# Side-chain replacements in a minibinder against a DinB family protein

The target was a DinB family protein from Myroides pelagicus.

Target sequence: MTIMKHDYYISLTANTSVLQMLTDRIVIVNDLFDKIETFDKWSYTYAEGKWTIKQLIQHLIDCERIFSFRVLHIIRHDKTPLFGFDENVYAEFGTAEIGETEDLKNEYLALMRSIYFMYKRLSREELAIRAQIIDYEISIEEIGLMMAGHCLHHLRVIEEIYL

Starting binder sequence: MEEKLKKYLRDVVQALNSSKLSIEEKKEIFKETIKEAVEAILNDADSSPEEKAELLEDLARRALLAAILLFFDDQDNPDKPFKISFN

Backbone model:
Amino acid sequence: MTIMKHDYYISLTANTSVLQMLTDRIVIVNDLFDKIETFDKWSYTYAEGKWTIKQLIQHLIDCERIFSFRVLHIIRHDKTPLFGFDENVYAEFGTAEIGETEDLKNEYLALMRSIYFMYKRLSREELAIRAQIIDYEISIEEIGLMMAGHCLHHLRVIEEIYL
Amino acid sequence: MEEKLKKYLRDVVQALNSSKLSIEEKKEIFKETIKEAVEAILNDADSSPEEKAELLEDLARRALLAAILLFFDDQDNPDKPFKISFN
């Protein structure tokens, strides 16, 4: 009775290539940033205990730093164990509300470009490498799809529920 | 019509997340919300059958997103499974 979130996020990519997804989502994110600005909702949340939009973007950044590190780790053939993270602790100590909103936007745009170029250089054989992540096995290609799908999921949440 | 349905579902998600209702009470309200939205789409005299089909498809996607946010854990970690929320 266990449905893993990474499988759901991969499913959102609809058989599109990983490189195409990593490019297309950048445009979608940038367009959504403009909408958030227009509605003046960067610090908005819809209910007590729910993240603000800034906190959601920070969450995306934090996740993709961790997941792209795992990609690097695996493609460098480092056999040391990979670790999980506690997303609630990350949010508690997050800095999204402290700095300038423009810095947060530029941080994510830069990270997304960095991830795109990491994937652009991968061979077909490297994309097929599978590795154990805590409790599940996943390929390099699937990690990229998961990052894109997770991004798209949260952009949809912002668009549909916050805005 | 699409904007009205988006707003309606968003308002219900926001209200239910702010409430102290039981999970069973939330499920019942959610079911009534979806039923009302479907009826509104089907009974709209100004939309074609093709437009109704598109609106129903969009409603299904919105309903899935809403159900995830209402009935499963609302904080996210891709490494973890979906868990049913208890409030």
């Amino acid at each position: 009775m266990t449905i893993m979130k990474h499988d759901y996020y991969i499913s959102l990519t609809a058989n599109t290539s990983v490189l195409q997804m990593l490019t297309d989502r950048i445009v979608i994110v940038n367009d959504l940033f403009d909408k958030i600005e227009t509605f003046d909702k960067w610090s908005y949340t819809y209910a007590e205990g729910k993240w603000t939009i800034k906190q959601l973007i920070q969450h995306l950044i934090d996740c993709e730093r961790i997941f792209s590190f795992r990609v690097l780790h695996i493609i460098r053939h480092d056999k040391t164990p990979l670790f999980g993270f506690d997303e609630n602790v990350y949010a508690e100590f997050g800095t999204a509300e402290i700095g300038e909103t423009e810095d947060l936007k530029n941080e994510y745009l830069a990270l997304m470009r960095s991830i795109y170029f990491m994937y652009k250089r991968l061979s077909r054989e490297e994309l097929a490498i599978r590795a154990q992540i805590i409790d599940y096995e996943i390929s390099i290609e699937e990690i990229g799809l998961m990052m894109a799908g997770h991004c798209l999921h949260h952009l949809r949440v912002i668009e549909e529920i916050y805005l | 019509m699409e904007e009205k349905l988006k707003k309606y579902l968003r308002d219900v998600v926001q209200a239910l997340n702010s409430s102290k209702l039981s999970i069973e009470e939330k499920k019942e309200i959610f079911k009534e919300t979806i039923k009302e939205a479907v009826e509104a789409i089907l009974n709209d005299a100004d939309s074609s059958p093709e437009e109704k089909a598109e609106l129903l498809e969009d409603l299904a996607r919105r309903a899935l997103l809403a159900a995830i946010l209402l009935f499963f854990d609302d904080q996210d970690n891709p490494d973890k499974p979906f868990k049913i929320s208890f409030n």

All structures and binding effects described here were predicted by computation, and none was measured.

## 1. I68V/P81E

I68V/P81E was predicted to be deleterious relative to the starting design, which remained the parent. In binder helix 3, I68 had rested against target Y8, whereas the shorter valine lost that contact and only grazed target H153. In the binder's loop, E81 lay against target T2 and M4, as proline had. Either the lost packing or the loss of proline's stiffness could have been responsible.

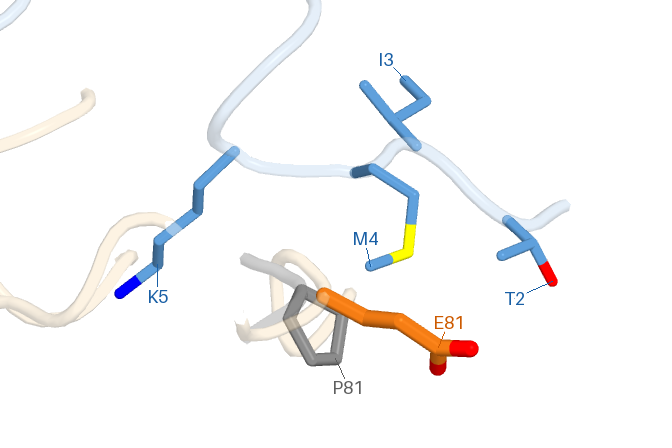
P81E beside target T2, I3, M4 and K5, with the old side chain in gray, the new one in orange and target residues in blue. Throughout, dashed lines are the polar contacts of just the one model drawn; a bond that most other predictions lack is treated as absent in the text.

## 2. Q75V/P81E

This pair was expected to hurt binding and was dropped. Binder loop residue Q75 had hydrogen-bonded to target W51 and packed against W51 and N88. Valine, which is shorter and has no polar group, merely brushed target K5. E81 again kept proline's contacts, but because P81E occurred in both variants so far, it may have shared the blame.

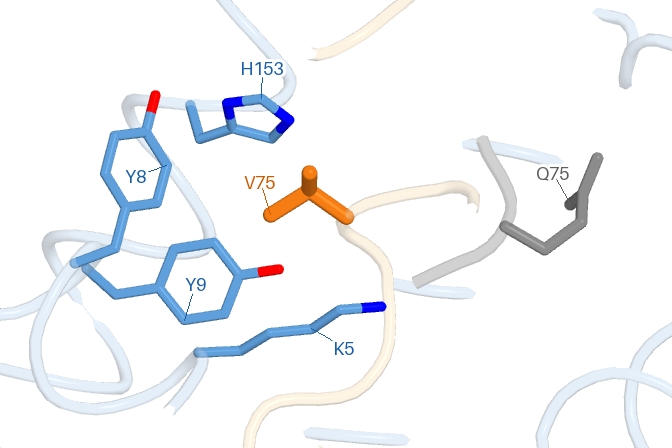
Q75V near target K5, Y8, Y9 and H153, with the old binder superimposed on the new pose.

## 3. N17I/L65Y

N17I/L65Y was predicted to be strongly deleterious. In the parent, N17 of helix 1 touched target Y46 and K50, while L65 of helix 3 sat against target R156, V157 and E160. The variant could not be placed reliably on the target, so its contacts were unknown. Tyrosine may have been too bulky for the leucine's site, although its effect could not be separated from that of N17I.

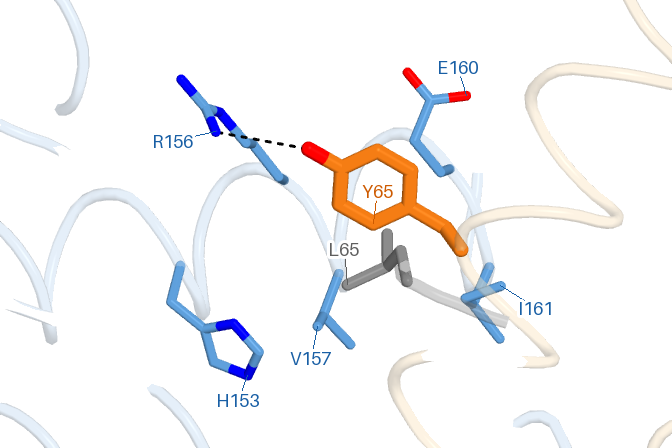
L65Y with target H153, R156, V157, E160 and I161.

## 4. V13Y/R61E

These replacements were expected to hurt binding severely. V13 in binder helix 1 had made a hydrophobic contact with target I161, and R61 in helix 3 had been near the similarly charged target R156. Reversing that charge could in principle relieve repulsion, but no trustworthy bound arrangement emerged to show it. Crowding by the large ring at position 13 was one possible cause.

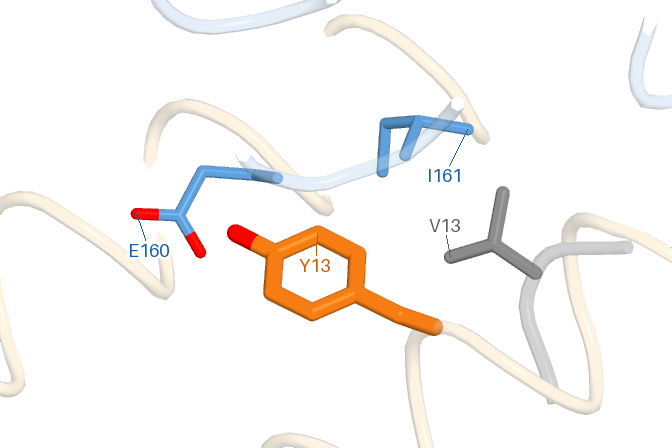
V13Y beside target E160 and I161.

## 5. P78V/D79Y

The prediction for P78V/D79Y was strongly deleterious. In the binder's loop, P78 had nestled against target Y9, F67, M146 and H150, with a main-chain hydrogen bond to H6. Binder D79 had formed a salt bridge with target R70 and a hydrogen bond with Y136. Neither new residue held a stable contact and the binder shifted, suggesting that the original pair helped anchor the loop.

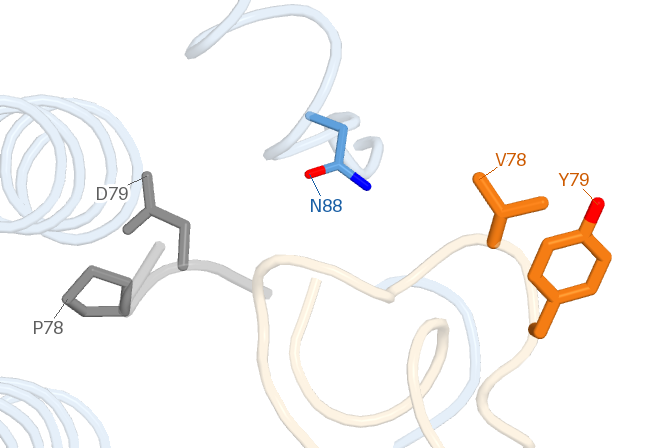
P78V/D79Y with target N88, the old binder overlaid on the new pose.

## 6. R61Y/D76A

R61Y/D76A was expected to hurt, leaving the parent unchanged. The carboxylate of binder D76 had paired with target K5 and hydrogen-bonded to Y9, H59, H150 and H154. Alanine stayed in this polar site, but bonded only through its backbone, to target H59 and H150. Binder Y61 found no lasting partner, and helix 1 lost contacts with target Y46 and I161. Removal of the aspartate's network was a plausible cause, though it was not tested alone.

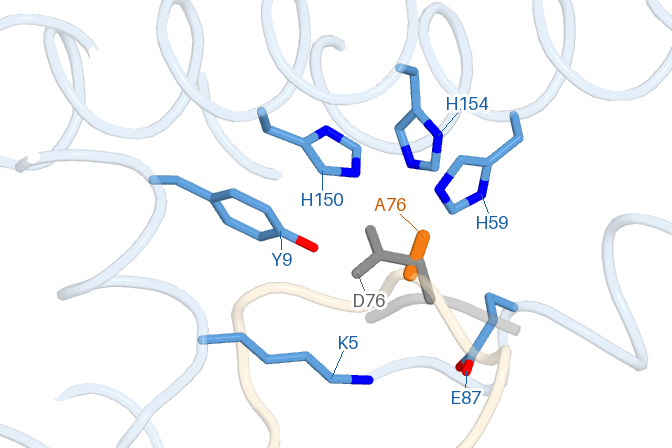
D76A among target K5, Y9, H59, E87, H150 and H154.

## 7. S18R/F72D

S18R/F72D was predicted to be beneficial, and this variant became the parent. In binder helix 1, S18 had hardly reached target Y46 and A47; the longer arginine hydrogen-bonded to the Y46 backbone and lay against A47. In the binder's loop, F72 had lacked a consistent partner, whereas D72 formed a salt bridge with target K5, which lost its bridge to binder D73. Both replacements engaged previously underused positions, so either could have supplied the gain.

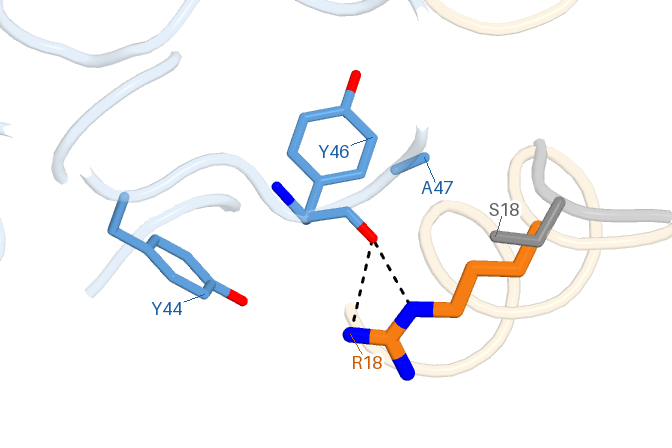
S18R beside target Y44, Y46 and A47.

## 8. N17A/Q75Y

Against the new parent, N17A/Q75Y was predicted to be neutral and was not carried forward. Binder A17 still touched target Y46 but no longer reached K50. Binder Y75 preserved the glutamine's packing against target W51 and N88 and extended it to E87 and A91. The two changes may have offset each other, or both may have mattered little.

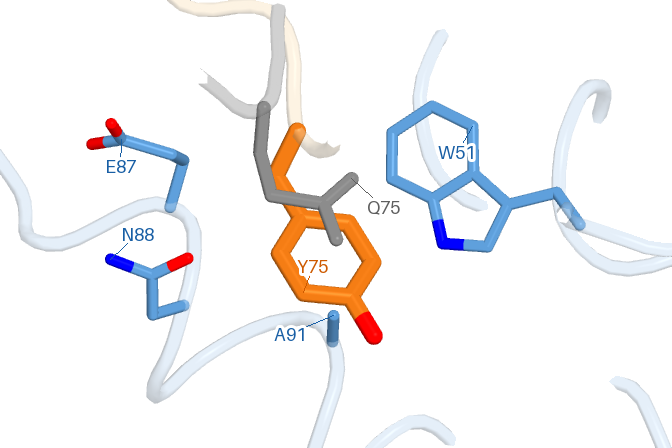
Q75Y with target W51, E87, N88 and A91.

## 9. L65M/A66Q

This pair in helix 3 was expected to hurt binding greatly. Binder M65 retained the leucine's contacts with target R156, V157 and E160 and added I161. Binder A66 had made no regular contact, and glutamine only skimmed target I161. The contacts did not explain so large a loss.

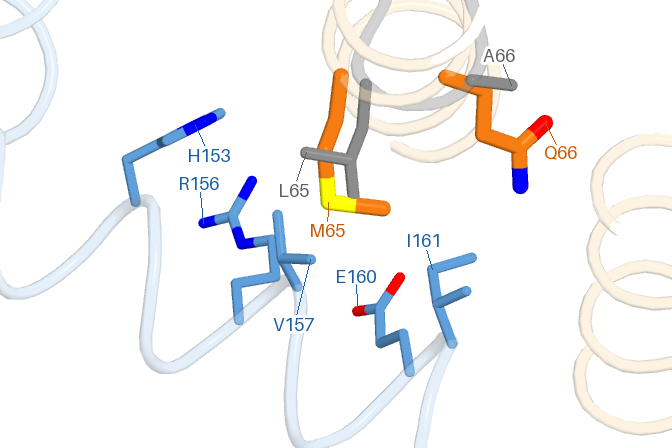
L65M/A66Q facing target H153, R156, V157, E160 and I161.

## 10. Q75Y/F82L

Q75Y/F82L was predicted to be deleterious. Binder Y75 added target E87 to the existing contacts with W51 and N88. Binder L82 kept the main-chain hydrogen bond to target I3 and the packing against I3 and K5, but lost the phenylalanine's contact with Y8. Since Q75Y had been tolerated in variant 8, losing this aromatic contact was the likelier cause.

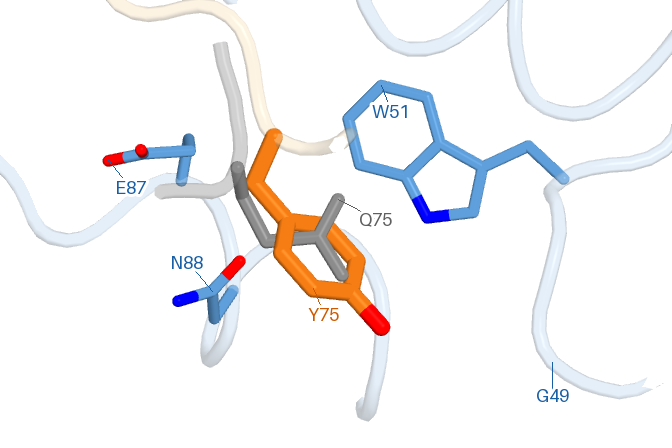
Q75Y near target G49, W51, E87 and N88.

## 11. L69V/Q75Y

L69V/Q75Y was expected neither to help nor to hurt, so the parent was retained. In binder helix 3, L69 had touched target V157 and I161, while valine reached only V157. Binder Y75 again spread beyond target W51 and N88 to E87 and A91. As in variant 8, a broader contact surface there came with no net predicted gain.

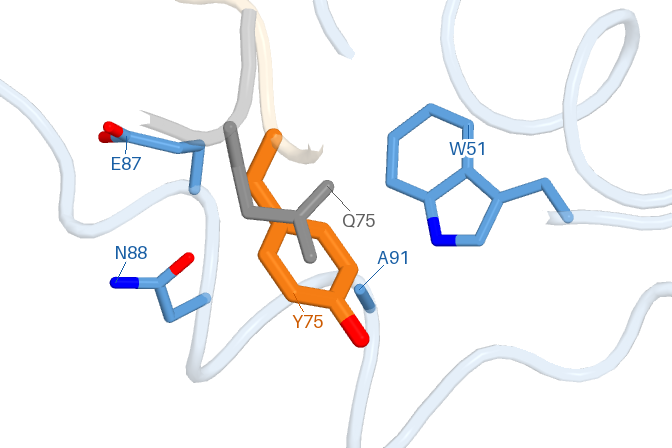
Q75Y alongside target W51, E87, N88 and A91.

## 12. R61A/P78D

The prediction for R61A/P78D was deleterious. Alanine removed the binder's positive charge near target R156. Binder D78 hydrogen-bonded to target Y9 and H150, but gave up the proline's packing against F67 and its main-chain bond to H6. It also brought a negative charge close to target E87. This partly aromatic site probably suited a rigid, nonpolar ring better than a carboxylate, although R61A could also have contributed.

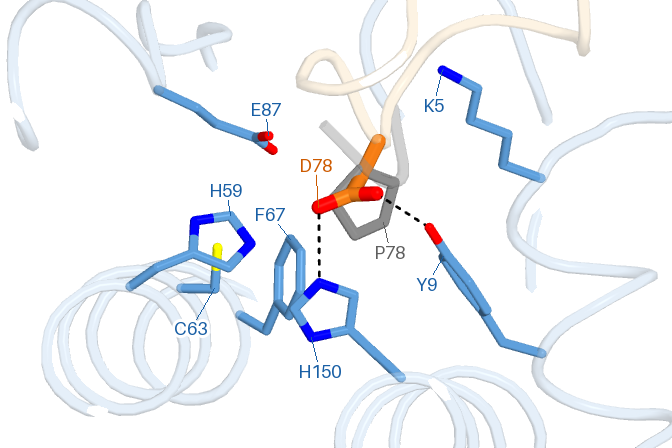
P78D among target K5, Y9, H59, C63, F67, E87 and H150.

## 13. N17A/L69V

N17A/L69V was expected to help, and both replacements joined S18R/F72D in the parent. Binder A17 kept its contact with target Y46 and released K50. Binder V69 kept target V157, lost I161 and gained a hydrogen bond from its own backbone to K50. Elsewhere, binder R10 and R62 gained packing against target L163 and E160, respectively.

Each replacement had been part of a neutral variant with Q75Y. Shortening both side chains together may have let target K50 settle against the binder's backbone, or Q75Y may have masked their benefit earlier.

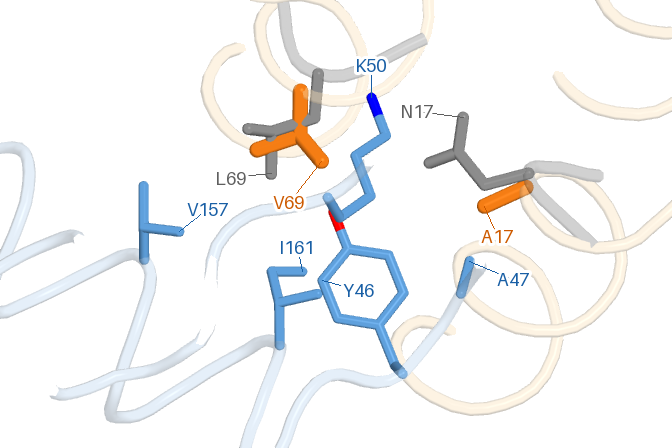
N17A/L69V with target Y46, A47, K50, V157 and I161.

## 14. L64M/D79E

L64M/D79E was predicted to be deleterious compared with the updated parent. In binder helix 3, M64 touched target Y8 as leucine had. Binder E79 preserved the aspartate's bonds to target R70 and Y136 and added packing against F67. The contacts offered no clear explanation, though longer, more flexible side chains can cost more to hold in place.

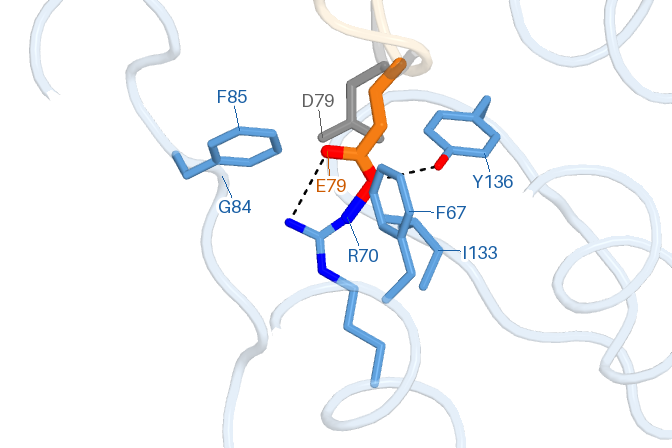
D79E near target F67, R70, G84, F85, I133 and Y136.

## 15. K6R/R18K

These helix 1 replacements were predicted to be neutral and were not kept. Binder R6 exchanged the lysine's salt bridge to target E159 for hydrogen bonds to the backbone of E159 and E160. Binder K18 still lay against target A47 but lacked the arginine's bond to Y46. That bond was apparently either dispensable or compensated for.

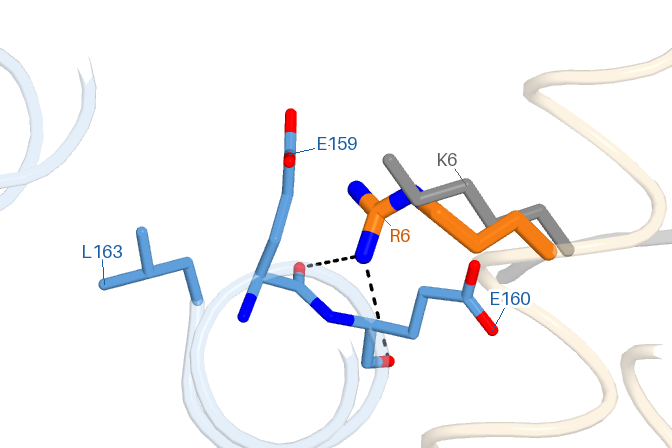
K6R beside target E159, E160 and L163.

## 16. R18M/L65Q

R18M/L65Q was expected to hurt binding. Binder M18 kept the contact with target A47 but lost the bond to Y46. Binder Q65 remained against target R156 and V157 and hydrogen-bonded to E160 instead of packing against it. The salt bridge from binder K6 to target E159 disappeared, while one formed from binder R61 to target E160. The penalty may have come from placing a polar amide beside V157, or from removing the charge at position 18.

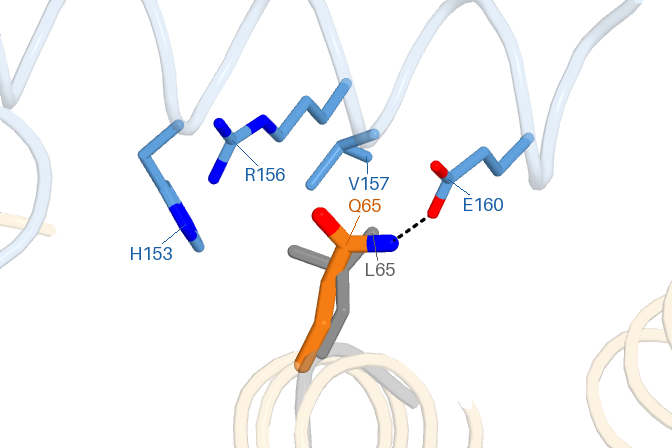
L65Q facing target H153, R156, V157 and E160.

## 17. Q75I/D79S

Q75I/D79S was predicted to be deleterious and was dropped. Binder I75 left the glutamine's site at target W51, E87 and N88 for K5, Y8 and Y9. Binder S79 hydrogen-bonded to target D135 but lost the aspartate's bonds to R70 and Y136. Binder D76 also lost its salt bridge to target K5 and approached the negatively charged E87, suggesting an unfavorable rearrangement of the loop.

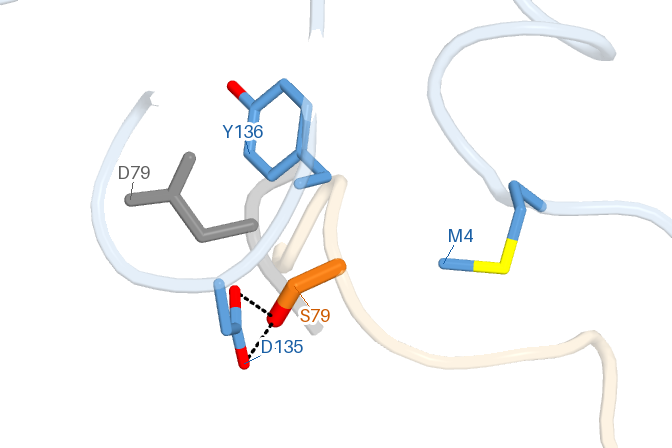
D79S near target M4, D135 and Y136, with the old binder superimposed on the new pose.

## The best design and what the predictions favored

Variant 13 was the best overall. It carried N17A/S18R/L69V/F72D, a combination predicted to be strongly beneficial relative to the start, and its interface was modelled with confidence.

Final binder sequence: MEEKLKKYLRDVVQALARSKLSIEEKKEIFKETIKEAVEAILNDADSSPEEKAELLEDLARRALLAAIVLFDDDQDNPDKPFKISFN

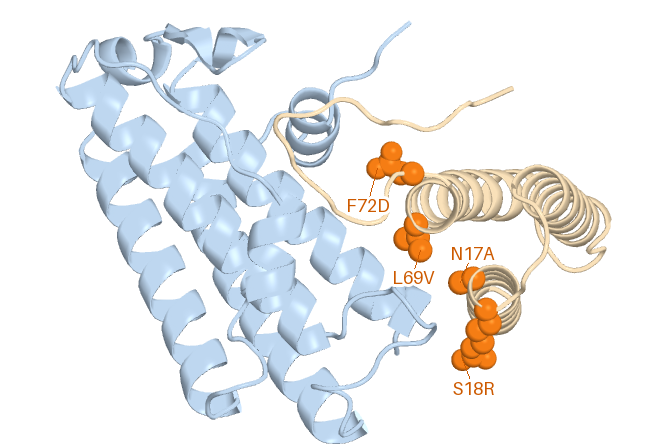
The whole final complex, with the target in pale blue, the binder in pale orange and side chains that differ from the start as orange spheres.

Because replacements came in pairs, preferences at single positions remained inferences. In the binder's loop, the predictions favored aspartate at 76 for target K5 and the cluster of H59, H150 and H154, proline at 78 against target Y9 and F67, aspartate at 79 for target R70 and Y136, and phenylalanine at 82 reaching target Y8. Glutamine or tyrosine suited position 75 beside target W51, and the best design offered target K5 another aspartate at 72.

On the binder's helices, the predictions favored leucine at 65 against target V157, the compact pairing of alanine at 17 with valine at 69, and a long basic side chain at 18 beside target A47. They argued against variants with tyrosine at 13 or 65, valine or isoleucine at 75, or any tested replacement at 76, 78 or 79. Even seemingly mild pairs such as L65M/A66Q and L64M/D79E were expected to hurt, so added contacts alone were a poor guide to predicted binding.